The target is an HNH endonuclease from Fusarium, or possibly one domain of it.

Target sequence: MSKTPQAYSWEHKIPRGLVKDGVILHNALSEIYDSGNFAYEEVGANIVLTAFLEEPKDFLAQLVKKNAIKSPEPEKKE

Starting antibody Fv, numbered sequentially along each chain: VH: QVQLVQSGAEVVKPGASVKVSCKASGYTFTYQPMHWVRQAPGQGLEWIGSIDPVNGKTNYAQKFQGRATLTVDTSISTAYMELSRLRSDDTAVYYCTRLYIRGREAEWVWGKGTTVTVSS VL: DIVMTQTPLSLSVTPGQPASISCKSSQSLVTSNGNTFLSWYLQKPGQSPQSLIYKVSNRLSGVPDRFSGSGSGTDFTLKISRVEAEDVGVYYCGQDSVDPLTFGSGTKVEIK

Folding the sequences together gives this model.
């Protein structure tokens, strides 16, 4: 009895206002998702990423670490 | 509908170069690499290389390193493959292929091929 | 480079009968992110390759449900539950899990 794949694409959003540089973003996504595992387009206030990988769930933090986006504002700092 | 439209057949002499084009249509924004694959008569599929259209990064099979040159012109959605110092065993059909992702589906779209004949 | 070994090299099938094609890779096709980019293609006589299946088992729209893909790791199978005349051609597996993109040698399917 073989298992049927559940899903093979996931949608993520990257706030456009956080993007520092489009080429750096592209290269960072290629490192995270492998070349050929993702597509993206600008939709309204976001870059909408379609990827064949659910992980990493912390991809925004990885993009900050790779200098592709600005750090999101902290939720609880005073 | 997504299509890859390739340039027409070429007959060239040994030692010459050939440049094959591949124009993408039906597809407004693509960040997927373009791949080039050839098929000699009666043979299987052989990868030549790929080019990332955003950053220009190229990868080549070792066999083609130094002879193949991949470029893109994003203003006309066209990729190019140039192969130099041609010899008779370079006679093949040359394909471009690219991954197309739509929703939960992905498909390798293939051009129809460009026949390159190396004849003395 | 990952070597893709396809068997059999040719297959002569009575119409309406099943066909099965094996594809084995020289190393695991599971990426560090848990994906397996193993695809199946059909090249009909005189045509370019056309996609049938992506990521092992995901049949593309417009591909008849008599085609199914399965497998994991290094061992993959394409099955045609009932071969029809329009299914003749050369079938290839191909992988994009590890650069460079590599293909099996092909399996010619013909009707006897």
């Amino acid at each position: 009895m073989s298992k049927t794949p559940q899903a093979y694409s996931w949608e993520h959003k990257i706030p456009r206002g956080l993007v520092k540089d489009g080429v750096i973003l592209h290269n960072a996504l290629s490192e995270i998702y492998d070349s050929g595992n993702f597509a993206y387009e600008e939709v309204g206030a976001n870059i909408v990423l379609t990827a064949f990988l659910e992980e990493p769930k912390d991809f925004l933090a990885q993009l900050v670490k790779k200098n592709a986006i600005k750090s999101p504002e902290p939720e609880k700092k005073e | 509908q997504v299509q890859l439209v390739q340039s027409g057949a070429e007959v060239v002499k040994p030692g010459a170069s050939v440049k094959v084009s591949c124009k993408a249509s039906g597809y407004t924004f693509t960040y997927q690499p373009m791949h080039w694959v050839r098929q000699a008569p009666g043979q299987g599929l052989e990868w030549i290389g790929s080019i990332d259209p955003v950053n220009g990064k190229t990868n080549y099979a070792q066999k083609f390193q130094g002879r193949a040159t991949l470029t893109v012109d994003t203003s006309i959605s066209t990729a190019y493959m140039e192969l130099s110092r041609l010899r008779s065993d370079d006679t093949a059909v040359y394909y471009c292929t690219r991954l197309y992702i739509r929703g939960r589906e992905a498909e390798w779209v293939w051009g129809k091929g460009t026949t390159v004949t190396v004849s003395s | 480079d990952i070597v893709m070994t396809q068997t059999p090299l040719s297959l002569s099938v009575t119409p309406g009968q099943p066909a099965s094609i094996s594809c084995k890779s020289s190393q695991s096709l599971v990426t560090s992110n848990g994906n397996t980019f193993l695809s199946w293609y059909l090249q009909k006589p005189g045509q370019s390759p056309q996609s049938l299946i992506y990521k092992v088992s995901n049949r593309l729209s417009g591909v008849p449900d008599r085609f199914s893909g399965s497998g994991s790791g290094t061992d993959f199978t394409l099955k045609i539950s009932r071969v029809e005349a329009e299914d003749v051609g050369v079938y290839y597996c191909g992988q994009d899990s590890v650069d460079p993109l590599t293909f099996g040698s092909g399996t010619k399917v013909e009707i006897k």

All structures and binding effects described here are computed predictions, not measurements.

## Mutant 1: heavy R104E

Heavy R104, in CDR-H3, only grazes target A7, Y8 and S9. Per the model, R104E probably impairs recognition of the target. The mutant has no reliable pose. Reversing the charge may matter, but such faint contacts don't explain the loss.

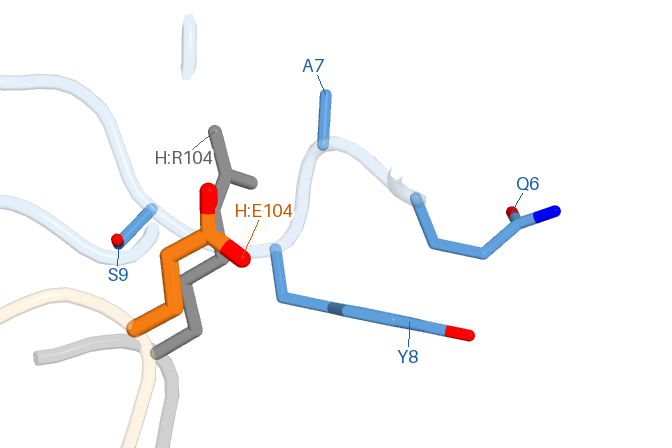
Heavy R104E beside target A7, Y8 and S9, with the old side chain in gray, the new one in orange and target residues in blue. In every panel, a dashed line is a polar contact in that particular model; the text goes by what most predictions agree on, which may be fewer bonds.

## Mutant 2: heavy A106F

Heavy A106, also in CDR-H3, rests against target F52. The A106F mutant is predicted to bind more weakly than the template, our best design so far. Its placement is uncertain. Alanine's methyl group already reaches F52, so a whole ring may not fit.

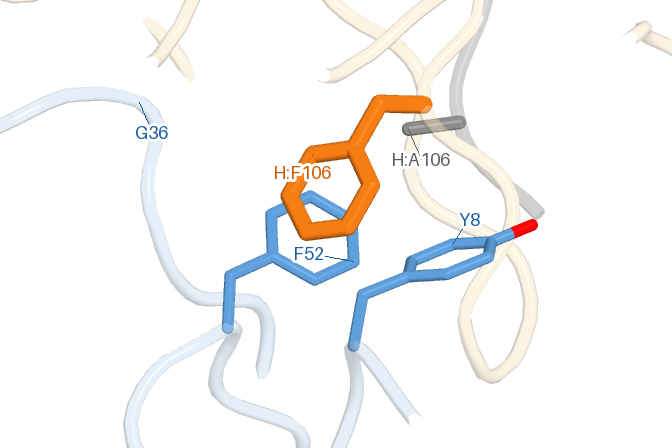
Heavy A106F, overlaid on the template's pose, near target Y8, G36 and F52.

## Mutant 3: heavy Q32G+V54F

Heavy Q32, in CDR-H1, lies against target G36 and hydrogen-bonds to the backbone of target F38. Heavy V54, in CDR-H2, touches helix residues V23 and H26 of the target. Q32G+V54F appears detrimental to predicted binding. No trustworthy pose emerges. Glycine gives up the side-chain hydrogen bond and phenylalanine adds bulk, but this pair cannot separate their effects.

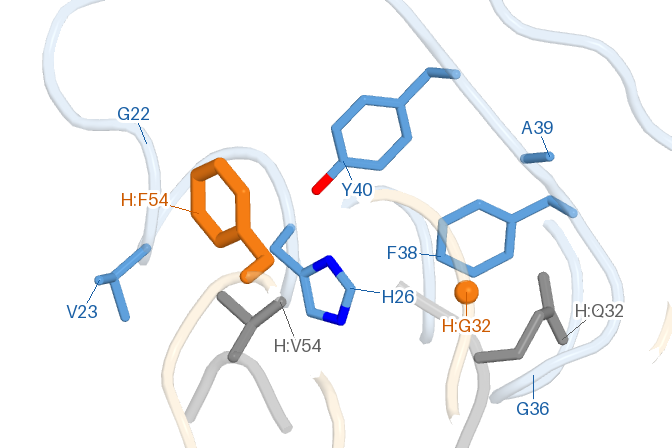
Heavy Q32G+V54F with target V23, H26, G36 and F38.

## Mutant 4: heavy Q32F

Here heavy Q32, the partner of target G36 and F38, changes alone. The model suggests that Q32F weakens recognition, and it cannot place the mutant with confidence. Like glycine, phenylalanine has no side-chain group to bond with the target's backbone, which may be what this site needs.

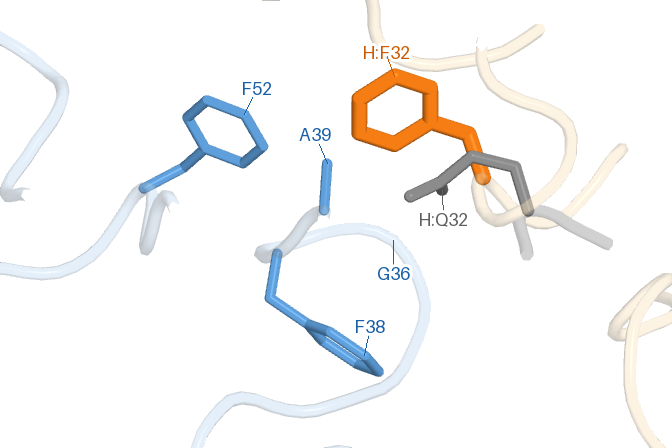
Heavy Q32F near target G36, F38 and A39.

## Mutant 5: heavy N55R

Heavy N55, in CDR-H2, hydrogen-bonds to target N27. The N55R mutant is expected to be a weaker binder than the template. Its pose is unresolved. Arginine can donate hydrogen bonds too, but it is long and charged, perhaps a poor substitute in a close pairing of amides.

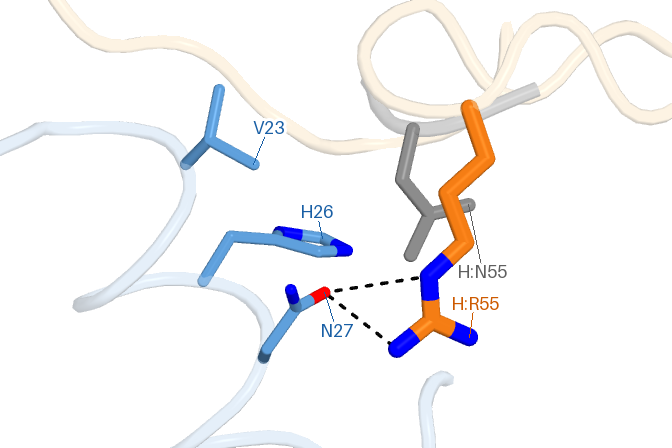
Heavy N55R beside target V23, H26 and N27.

## Mutant 6: heavy A106I

Heavy A106, which contacts target F52, now becomes isoleucine. A106I appears unfavorable for modelled binding, and leaves no dependable pose. With both an aromatic and a branched replacement faring worse, limited room is the likely explanation.

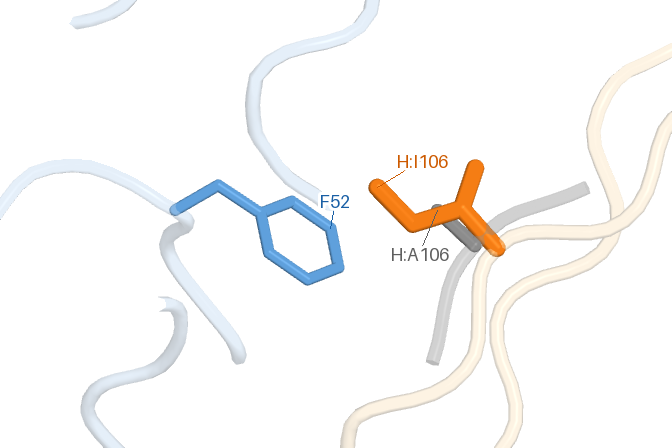
Heavy A106I next to target F52.

## Mutant 7: heavy D52N

Heavy D52, in CDR-H2, sits against target H26 and hydrogen-bonds to it. According to the model, D52N probably hurts recognition. The binding geometry becomes uncertain. Asparagine is nearly the same size but neutral, suggesting that the histidine prefers a carboxylate, a stronger hydrogen-bond acceptor.

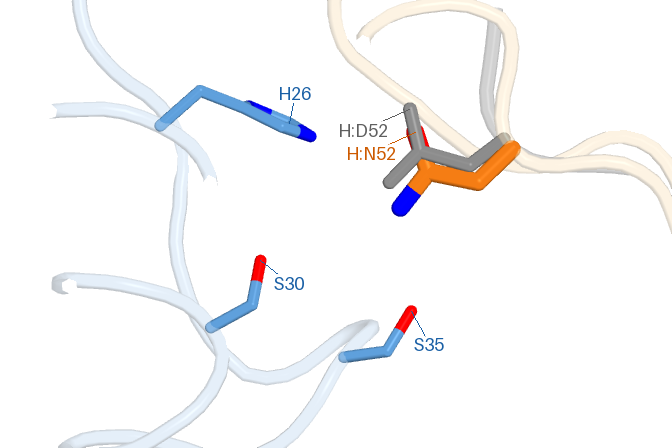
Heavy D52N, overlaid on the template's pose, near target H26, S30 and S35.

## Mutant 8: light N33F

Light N33, in CDR-L1, hydrogen-bonds to the backbone of target I32 and touches target L53. The N33F mutant comes out as a weaker predicted binder than the template, with no convincing pose. A ring could suit the leucine, but probably cannot make up for the lost polar contact.

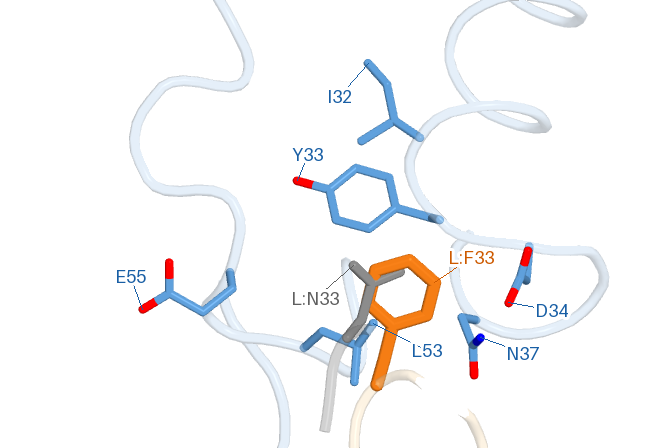
Light N33F among target I32, D34 and L53.

## Mutant 9: light N35L

Light N35, further along CDR-L1, leans on target L53. N35L appears beneficial to predicted binding, and this mutant becomes the template.

The leucine contacts both F52 and L53 on the target. Elsewhere, light N58 gains a hydrogen bond to target Y8, while light Y54 loses touch with target F52. Unlike light N33, this asparagine had no hydrogen bond to the target to give up, so a similarly sized nonpolar side chain is plausibly a better match for the hydrophobic patch.

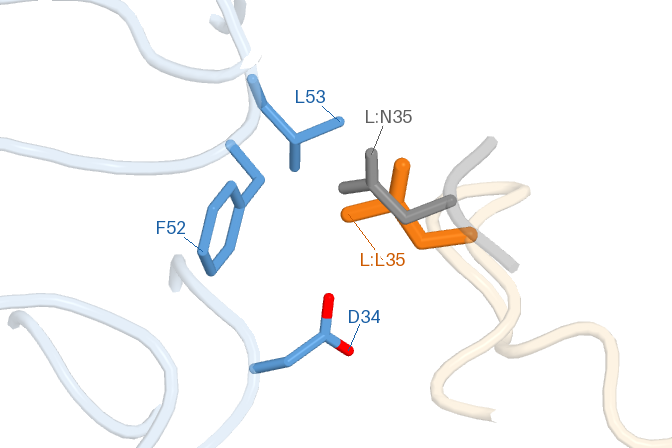
Light N35L with target D34, F52 and L53.

## Mutant 10: heavy Y31S

Heavy Y31, in CDR-H1, packs against Y40 on a target strand. Per the model, Y31S likely impairs recognition, so the template stays.

Serine still touches Y40, and light Y54 regains target F52, but heavy P33 loses target G36 and heavy I101 loses target N37. A small polar residue probably covers too little of the strand.

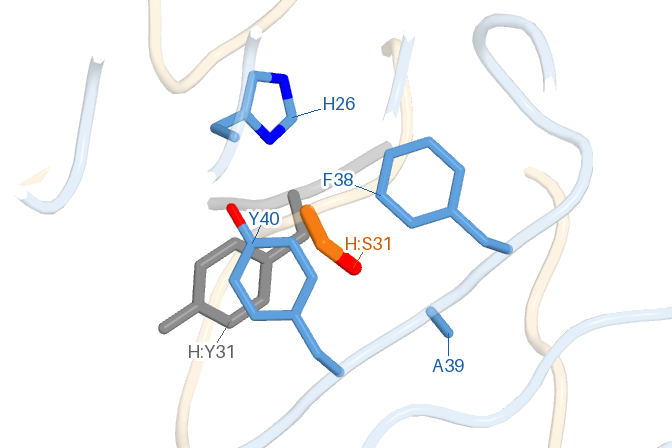
Heavy Y31S near target F38, A39 and Y40.

## Mutant 11: light F37D

Light F37, in CDR-L1, lies against target N37 and F52 in the template. The F37D mutant is predicted to bind more strongly and is carried forward.

The pose shifts, and the aspartate itself only brushes target N37. That residue now hydrogen-bonds to light K55 and contacts light L35, while heavy L99 picks up target G36. Light N58 loses target Y8, and heavy P33 loses target G36. The benefit may be indirect: removing the ring could let neighboring side chains settle around the target's asparagine.

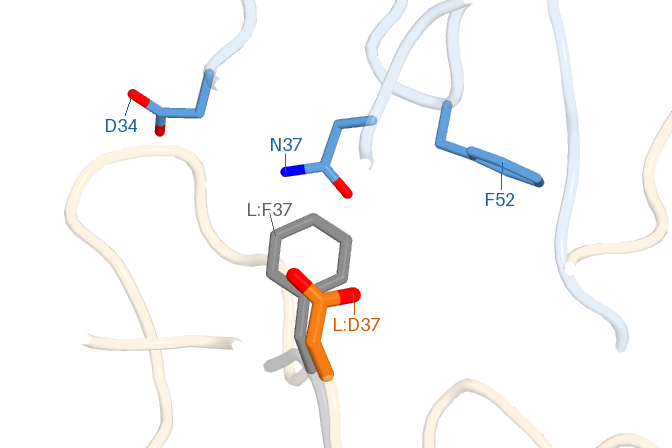
Light F37D with target D34, N37 and F52.

## Mutant 12: heavy V54H

Heavy V54 nestles against target V23 and H26. V54H appears strongly detrimental to computed binding.

The histidine keeps H26 but misses V23. Although heavy T30 gains a contact with target A39, heavy D52 loses both its packing and its hydrogen bond with target H26. The larger ring seems to disturb the fit against the helix.

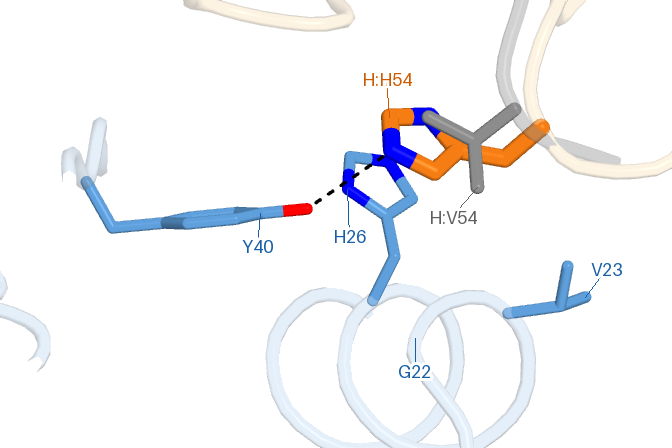
Heavy V54H beside target V23, H26 and Y40.

## Mutant 13: heavy Y31I+V54F

In the template, heavy Y31 touches target Y40, and heavy V54 touches target V23 and H26. The model indicates that Y31I+V54F probably impairs recognition severely.

Isoleucine reaches target A39 as well as Y40, and phenylalanine retains both helix contacts. The contacts therefore don't explain the drop, and this mutant alone cannot assign it to either mutation.

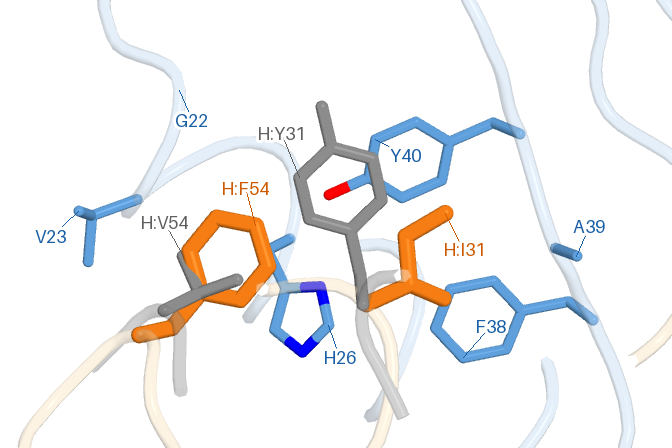
Heavy Y31I+V54F with target V23, H26, A39 and Y40.

## Mutant 14: heavy V54F

This time heavy V54, the neighbor of target V23 and H26, changes by itself. The V54F mutant is a far weaker predicted binder than the template.

The ring touches only H26, and heavy D52 no longer packs against that histidine. Polar and nonpolar rings both do badly here, pointing to size or shape as the problem. V54F could also account for the losses in both double mutants, leaving Q32G and Y31I unjudged individually.

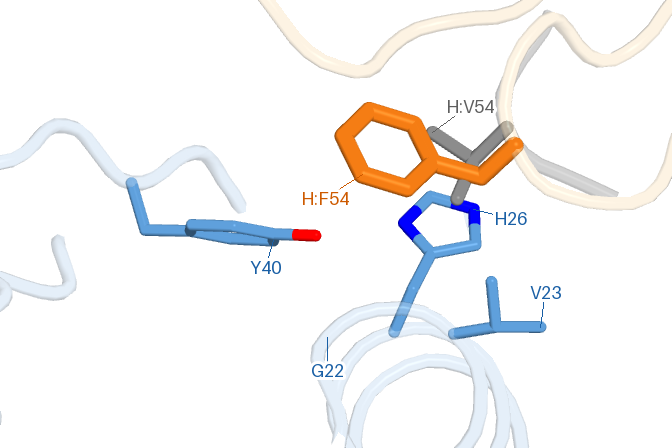
Heavy V54F near target V23, H26 and Y40.

## Mutant 15: heavy Y31M+P33A

Heavy Y31 rests on target Y40, while heavy P33, also in CDR-H1, just skims target S35. Y31M+P33A appears to benefit modelled binding, and the pair joins the template.

Methionine spreads across target H26, F38, A39 and Y40. Alanine makes no stable target contact, and light D37 now hydrogen-bonds to target N37. A flexible, nonpolar chain may fit between helix and strand better than tyrosine or serine, and removing proline may relax the loop. Neither mutation is tested alone, so they share the credit.

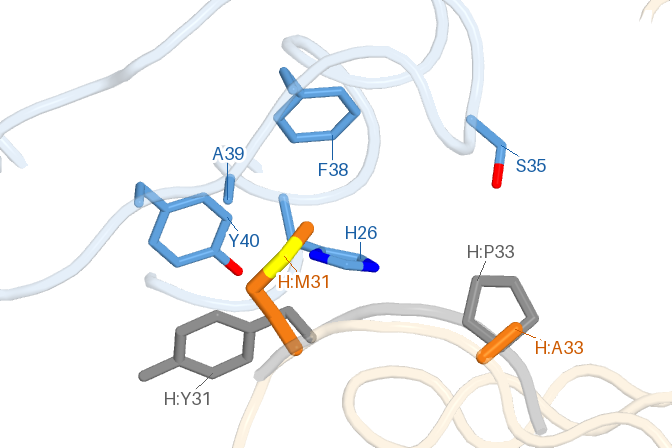
Heavy Y31M+P33A with target H26, S35, F38, A39 and Y40.

## Mutant 16: light D37F

Light D37 now hydrogen-bonds to target N37, and D37F restores the original phenylalanine. Per the model, this probably does major damage to recognition, so the aspartate stays. The mutant has no reliable pose. The ring cannot make that hydrogen bond and may crowd the shifted interface, consistent with the earlier gain from removing it.

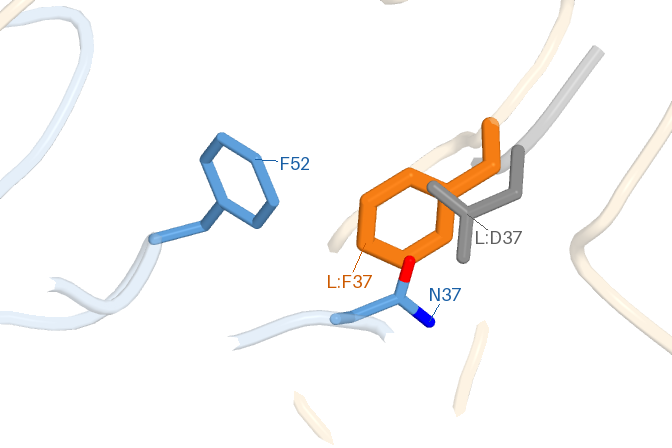
Light D37F beside target N37 and F52.

## The best design

The best design is mutant 15, carrying light N35L+F37D and heavy Y31M+P33A. It is predicted to bind far better than the starting antibody, though its modelled interface is only moderately confident.

Final sequence: VH: QVQLVQSGAEVVKPGASVKVSCKASGYTFTMQAMHWVRQAPGQGLEWIGSIDPVNGKTNYAQKFQGRATLTVDTSISTAYMELSRLRSDDTAVYYCTRLYIRGREAEWVWGKGTTVTVSS VL: DIVMTQTPLSLSVTPGQPASISCKSSQSLVTSNGLTDLSWYLQKPGQSPQSLIYKVSNRLSGVPDRFSGSGSGTDFTLKISRVEAEDVGVYYCGQDSVDPLTFGSGTKVEIK

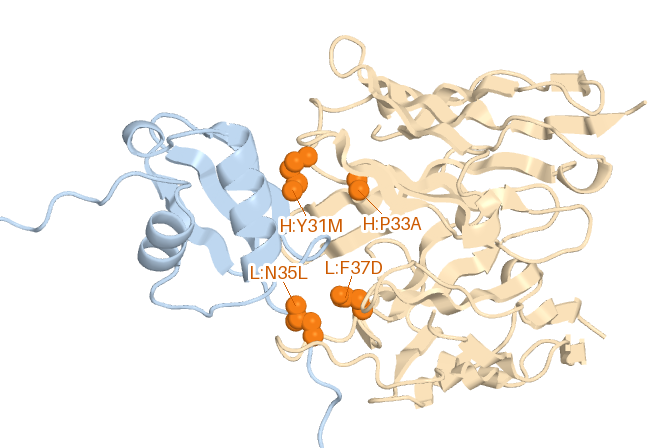
The final complex, with the target in pale blue, the binder in pale orange and side chains that differ from the start as orange spheres.

## What this target wants

At the target's helix, the predictions favor a compact valine at heavy 54 against V23 and H26, an aspartate at heavy 52 for H26, and a short amide at heavy 55 for N27. Along the target's F38–Y40 strand, they favor heavy Q32 bonding to the backbone and a flexible methionine at heavy 31, supported only together with heavy A33.

The target's F52 and L53 suit moderate nonpolar side chains: light L35 touches both, and heavy A106 and I101 meet F52. Its D34 and N37 take polar partners, with light N33 bonding to the first and light D37 and K55 to the second. Heavy L99 on target G36, heavy G103 on target S9, and light Y54, S57 and N58 along the target's N-terminal loop complete the modelled interface, though none of these is varied.

The predictions argue against rings at heavy 54 or light 37, extra bulk at heavy 106, serine at heavy 31 and glutamate at heavy 104. Above all, they favor keeping side chains that already hydrogen-bond to the target, since every mutant that replaces one is predicted to bind worse.